The surface that the binder covered was formed by a helix, a neighbouring strand and the loop after that strand, and it mixed nonpolar patches with polar and acidic side chains. It belonged to the ligand-binding domain of an AsnC/Lrp transcription regulator from Gammaproteobacteria.

Target: MALLDGTKLNCGVTVFVSIRTNQHTAAWLKKFASVVTDFPEVVEFYRMSGETDYLLRVVVPDIAAYDNFYQRLIEAVDLSDVSSSFAMEQIKYTTSLPLNYA

Starting design, a 91-residue minibinder: HYLRELLEKGLQILDVAASSPDRRRRRRSAHLFSHFQRQFLREARRAGERGLERRARRNYERYERLIRGGRLDEAFEFGERAVRALLRLLQ

Every structure and binding outcome below was computed, and none was measured.

The binder's first helix lay over the target's Ile63, Phe86 and Met88. Its second ran along the target helix from Tyr66 to Ile74 and reached the strand at Val82 to Ser85. Each candidate was built from, and compared with, the working design, the best one up to that point. Substitutions always refer to the binder.

## Candidate 1: positions 25, 29 and 31

The first variant assessed carried Arg25→His, Ser29→Thr and His31→Arg, and its predicted binding was weaker than that of the working design. In the second helix, Arg25 and Ser29 had both been hydrogen bonded to the target's Gln71, with Ser29 also bonded to Asp67, while His31 only grazed Tyr70. The variant could not be placed reliably on the target, so its contacts were unknown and no single substitution could be blamed.

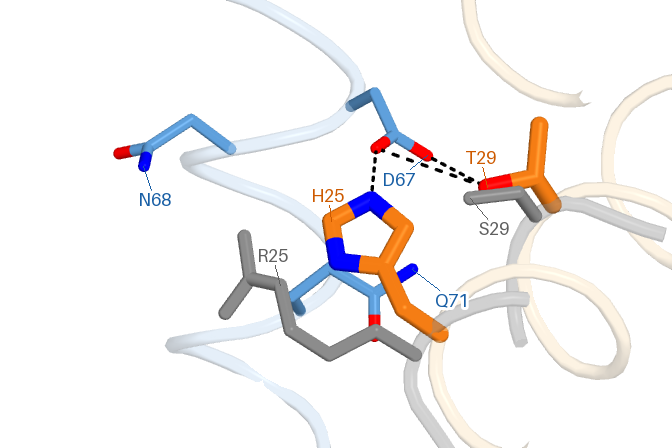
Arg25→His and Ser29→Thr near the target's Asp67, Asn68 and Gln71, with old side chains gray, new ones orange and target residues blue. Only one of the repeated predictions is pictured each time, with dashes for its possible hydrogen bonds; the text follows the consensus of the predictions, so the two can differ.

## Candidate 2: positions 2, 13 and 28

Once Tyr2→Arg, Ile13→Ala and Arg28→Glu were made, the predicted interaction was severely undermined. Tyr2, in the opening loop, had rested on the target's Met88 and bonded to Glu89. Ile13 had covered Ile63 and Phe86, and Arg28 had bonded to Gln71. No dependable pose emerged, but alanine probably covered less nonpolar surface, and glutamate may have been repelled by the target's Glu75.

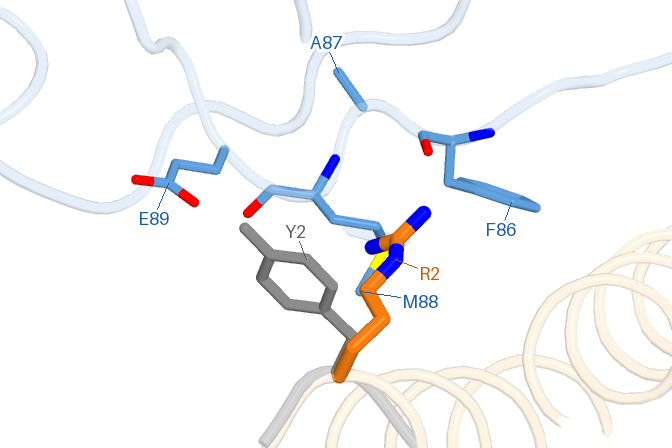
Tyr2→Arg, overlaid on the earlier pose, beside the target's Phe86, Met88 and Glu89.

## Candidate 3: position 28

What Arg28→Asn did to predicted binding was strengthen it. Like arginine, the asparagine hydrogen bonded to the target's Gln71 and lay against Gln71 and Ile74, so the contacts did not explain the gain. A short amide may have made the same bond with less loss of flexibility. Asn28 entered the working design.

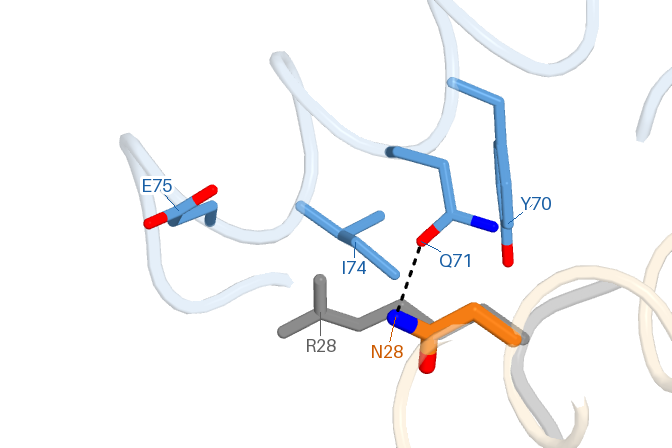
Arg28→Asn among the target's Tyr70, Gln71, Ile74 and Glu75.

## Candidate 4: positions 6, 12 and 25

Judged against the working design, Leu6→Asn, Gln12→Asn and Arg25→Lys conferred greatly diminished binding in the prediction. In the first helix, Leu6 had touched the target's Met88 and Gln12 its Ile63, while Arg25 in the second had met Gln71. The new pose was too uncertain to read. Asparagine is polar and a poor helix former, so introducing it twice may have cost both packing and helix stability.

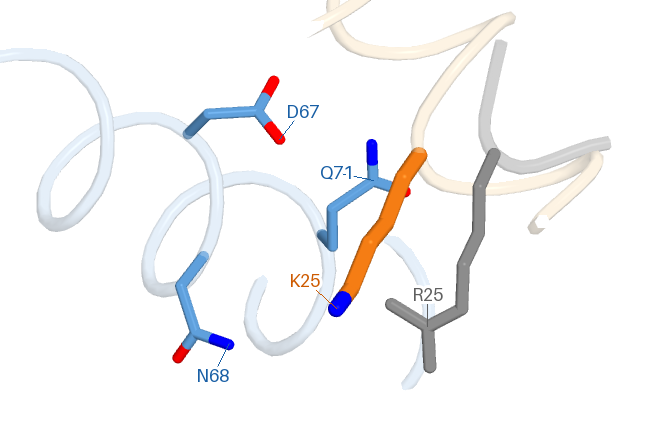
Arg25→Lys, superimposed on the earlier pose, near the target's Asp67, Asn68 and Gln71.

## Candidate 5: positions 2, 28 and 29

For the variant with Tyr2→Arg, Asn28→Leu and Ser29→Asp, computed binding was much weaker than the working design's. The original residues had all formed hydrogen bonds, Tyr2 with the target's Glu89, Asn28 with Gln71, and Ser29 with Asp67 and Gln71. Without a trustworthy pose, the causes could only be inferred. A leucine side chain cannot hydrogen bond, and aspartate would have brought negative charge close to Asp67.

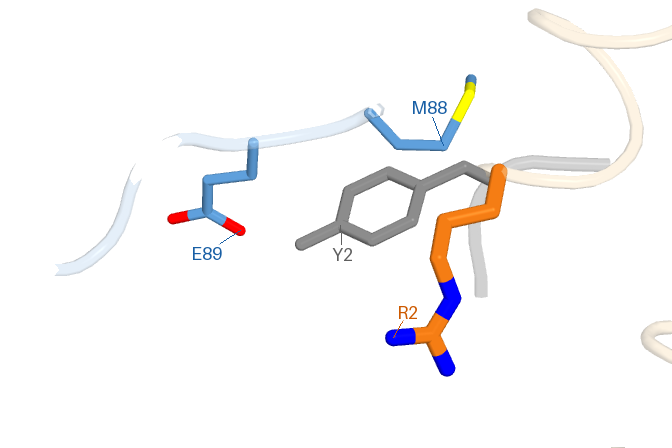
Tyr2→Arg, laid over the earlier pose, with the target's Met88 and Glu89.

## Candidate 6: position 12

With Gln12→Met in place, the modelled interaction was badly undermined. Methionine touched the target's Ile63 just as glutamine had, and the binder's Gln39 even gained contact with Phe86. The contacts left the loss unexplained, but it showed that a nonpolar neighbour did not necessarily call for a nonpolar side chain.

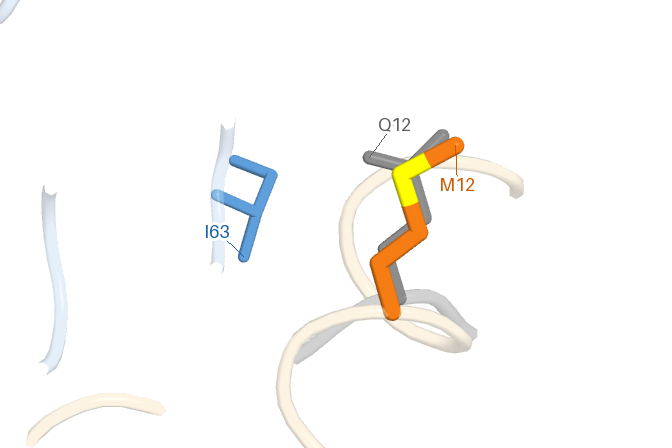
Gln12→Met next to the target's Ile63.

## Candidate 7: position 29

The effect of Ser29→Arg on predicted binding was to weaken it sharply. Serine's small hydroxyl had linked the target's Asp67 and Gln71, and the arginine variant found no convincing placement. Although its charge would have complemented Asp67, arginine was probably too large for the space between the helices.

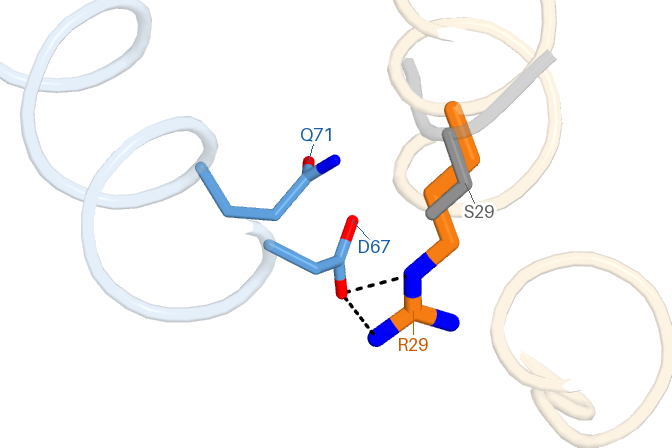
Ser29→Arg with the target's Asp67 and Gln71.

## Candidate 8: positions 2 and 25

Relative to the working design, Tyr2→Asn and Arg25→Glu gave far poorer computed binding. Tyr2 had engaged the target's Met88 and Glu89, and Arg25 its Gln71, but the variant's position was unresolved. The loss of the aromatic ring may have mattered, as may the charge reversal beside a target helix that was already acidic.

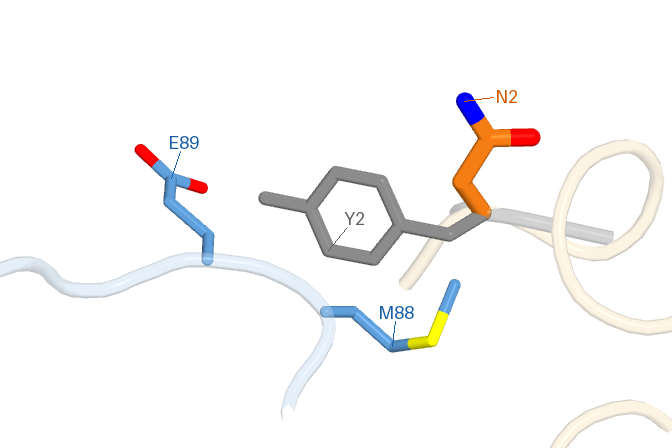
Tyr2→Asn, mapped onto the earlier pose, beside the target's Met88 and Glu89.

## Candidate 9: positions 9 and 12

The variant assessed next combined Lys9→Phe and Gln12→Leu, and it was predicted to bind more weakly than the working design. Lys9 had lain on the target's Phe86 and Met88, whereas phenylalanine met Ile63 and Met88. Leu12 kept the contact with Ile63. Since methionine at position 12 had also been unfavorable, the leucine was a plausible cause, though its effect was not isolated.

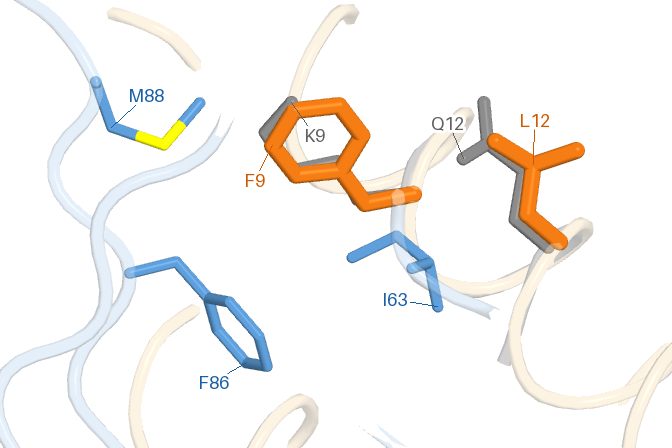
Lys9→Phe and Gln12→Leu against the target's Ile63, Phe86 and Met88.

## Candidate 10: position 29

Once Ser29→Gly was made, the predicted interaction was weakened. The hydrogen bonds to the target's Asp67 and Gln71 disappeared, leaving only marginal contact, and glycine may also have loosened the helix. Together with the arginine result, this suggested that the site needed a side chain both small and able to hydrogen bond.

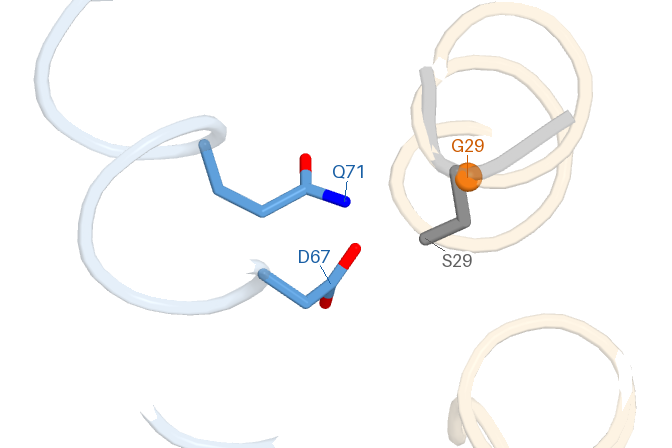
Ser29→Gly facing the target's Asp67 and Gln71.

## Candidate 11: positions 9 and 35

What Lys9→Tyr and His35→Gln did together was strengthen computed binding. Tyrosine kept lysine's contacts with the target's Phe86 and Met88 and extended to Val13 and Ile63, although the binder's Ile13 lost touch with Phe86. In the second helix, Gln35 retained histidine's hydrogen bonds to the Val82 backbone and to Ser84, and added bonds to Tyr70 and the Ser84 backbone. Either the wider nonpolar coverage or the added bonding could have helped, and both substitutions were carried forward.

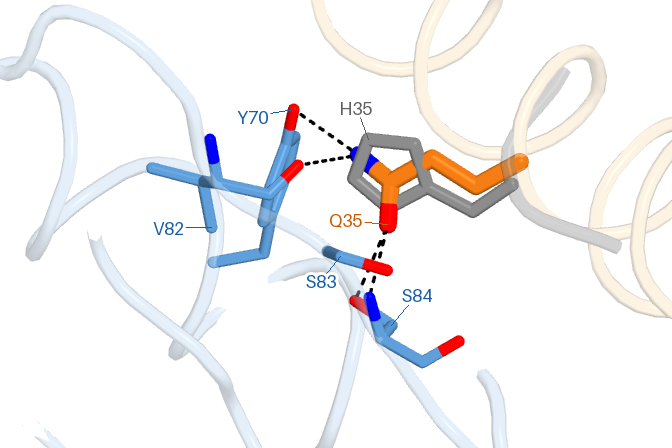
His35→Gln with the target's Tyr70, Val82, Ser83 and Ser84.

## Candidate 12: positions 2 and 35

Judged against the new working design, Tyr2→Met and Gln35→Tyr conferred much diminished predicted binding. Met2 still touched the target's Met88 but lost Glu89. Tyr35 held on to Val82 alone, giving up Tyr70, Ser83 and Ser84, and the binder's Tyr9 slipped off Val13. A large, rigid ring may have fitted poorly between the target's helix and strand.

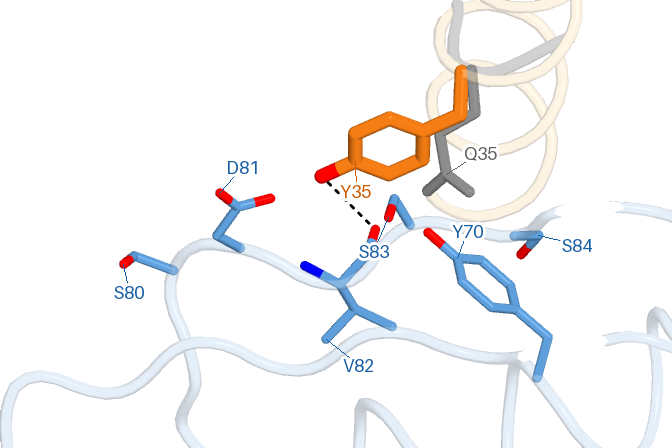
Gln35→Tyr near the target's Tyr70 and the stretch from Ser80 to Ser84.

## Candidate 13: positions 2, 25 and 31

In the variant bearing Tyr2→Pro, Arg25→Glu and His31→Gln, modelled binding was weaker than in the working design. Proline lost the target's Glu89 and hardly reached Met88. Glu25 preserved the contacts with Gln71, including a backbone hydrogen bond that did not require arginine, and Gln31 merely brushed Tyr70 and Ile74. The binder's Asn28 gained a bond to Glu75, which apparently did not offset the other changes.

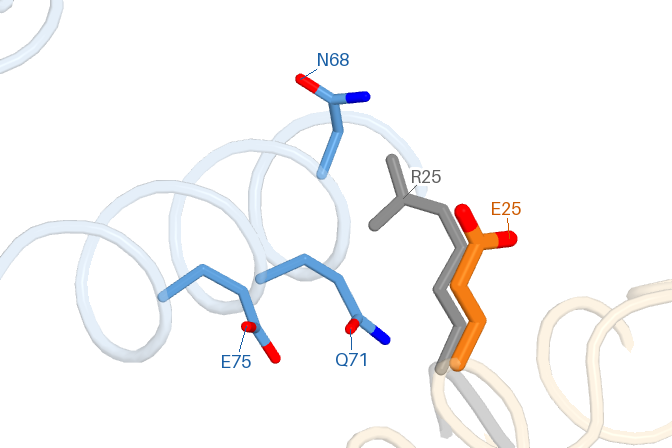
Arg25→Glu near the target's Asn68, Gln71 and Glu75.

## Candidate 14: positions 32, 35 and 39

After Leu32→Ile, Gln35→Met and Gln39→Asp were made in the second helix, the predicted interaction was strengthened. Ile32 covered the target's Tyr66, Asp67 and Tyr70, as leucine had. Met35 traded glutamine's hydrogen bonds for packing against Tyr70, Val82, Ser83 and Ser84, suggesting that a flexible fit mattered more there than polarity. Asp39 bonded to Ser85, which glutamine had only skimmed, and the binder's Leu6 and Ile13 gained contact with Phe86. All three substitutions joined the working design.

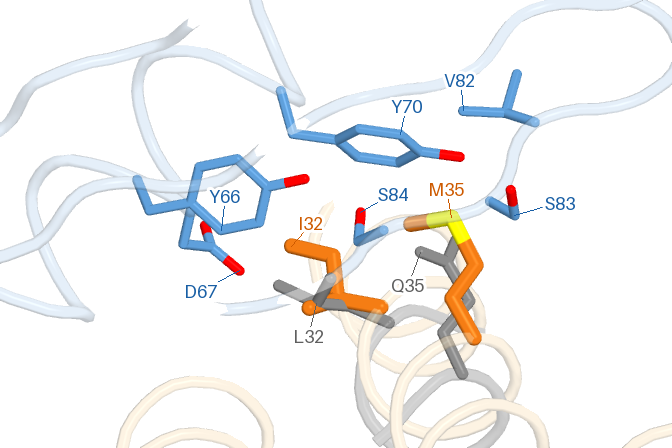
Gln35→Met and Leu32→Ile against the target's Tyr66, Asp67, Tyr70 and Val82 to Ser84.

## Candidate 15: positions 32 and 39

What the reversions Ile32→Leu and Asp39→Gln did to predicted binding was weaken it. Leu32 touched the same target residues as isoleucine, and Gln39 bonded to both Ser85 and the Ser84 backbone, but the binder's Leu6 left Phe86. With Met35 present, the pairing of Ile32 and Asp39 therefore contributed, perhaps by seating the whole binder better.

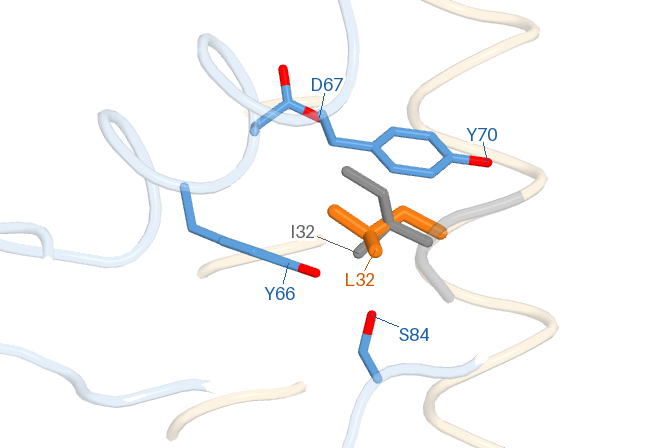
Ile32→Leu among the target's Tyr66, Asp67, Tyr70 and Ser84.

## Candidate 16: positions 2, 25 and 28

Compared with the working design, Tyr2→Pro, Arg25→Glu and Asn28→Arg conferred far weaker computed binding. Proline again lost the target's Glu89 and most contact with Met88, while Glu25 kept Gln71. Arg28 gave up the hydrogen bond to Gln71 and formed a salt bridge with Glu75, and the binder's His31 bonded to Tyr70. These new polar contacts did not compensate, consistent with the earlier preference for asparagine at position 28.

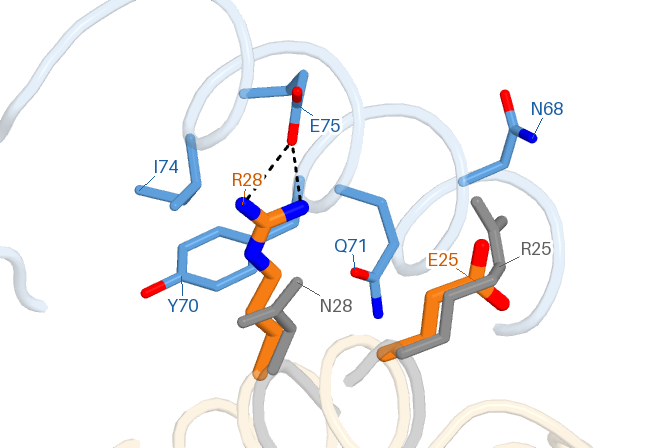
Asn28→Arg and Arg25→Glu along the target's Asn68, Tyr70, Gln71, Ile74 and Glu75.

## The resulting design

Candidate 14 was the best overall, with a confidently modelled interface and predicted binding far stronger than at the start. It carried Lys9→Tyr, Arg28→Asn, Leu32→Ile, His35→Met and Gln39→Asp.

Final design: HYLRELLEYGLQILDVAASSPDRRRRRNSAHIFSMFQRDFLREARRAGERGLERRARRNYERYERLIRGGRLDEAFEFGERAVRALLRLLQ

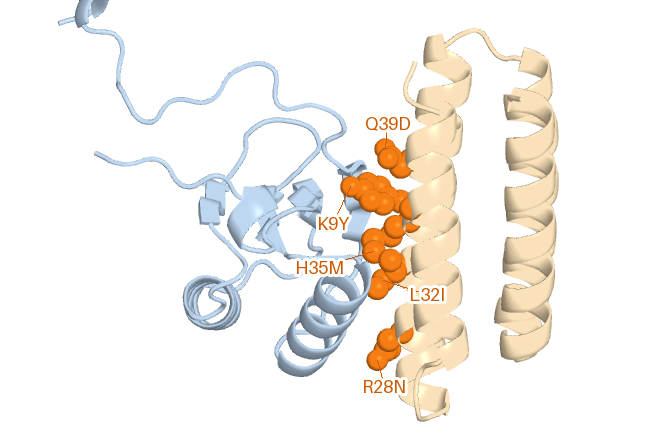
The whole final complex, with the target pale blue, the binder pale orange and the side chains that differ from the start as orange spheres.

## What this target wanted from a binder

Over the target's Val13, Ile63, Phe86 and Met88, the predictions favored broad nonpolar coverage from the binder's Leu6, Tyr9 and Ile13, with polar Gln12 alongside. Tyr2 supplied both a ring for Met88 and a hydrogen bond for Glu89. Every candidate that replaced Tyr2 or Arg25 fared worse, though always with other substitutions present.

Along the target's helix, they favored small hydrogen-bonding side chains, with Asn28 meeting Gln71 and Ser29 linking Asp67 and Gln71. The binder's Arg24 paired with Glu75 in the final model, but that position was never varied. Toward the strand, the favored combination was Ile32 on the target's Tyr66 and Tyr70, flexible Met35 between Tyr70 and Val82 to Ser84, and Asp39 bonded to Ser85.

The clearest things to avoid were methionine at position 12, arginine at 28, and either arginine or glycine at 29. Tyrosine at 35 and acidic residues at 25, 28 or 29 were disfavored on less direct evidence. An added hydrogen bond or salt bridge did not guarantee better predicted binding, and the models seemed to favor side chains whose size suited the space available.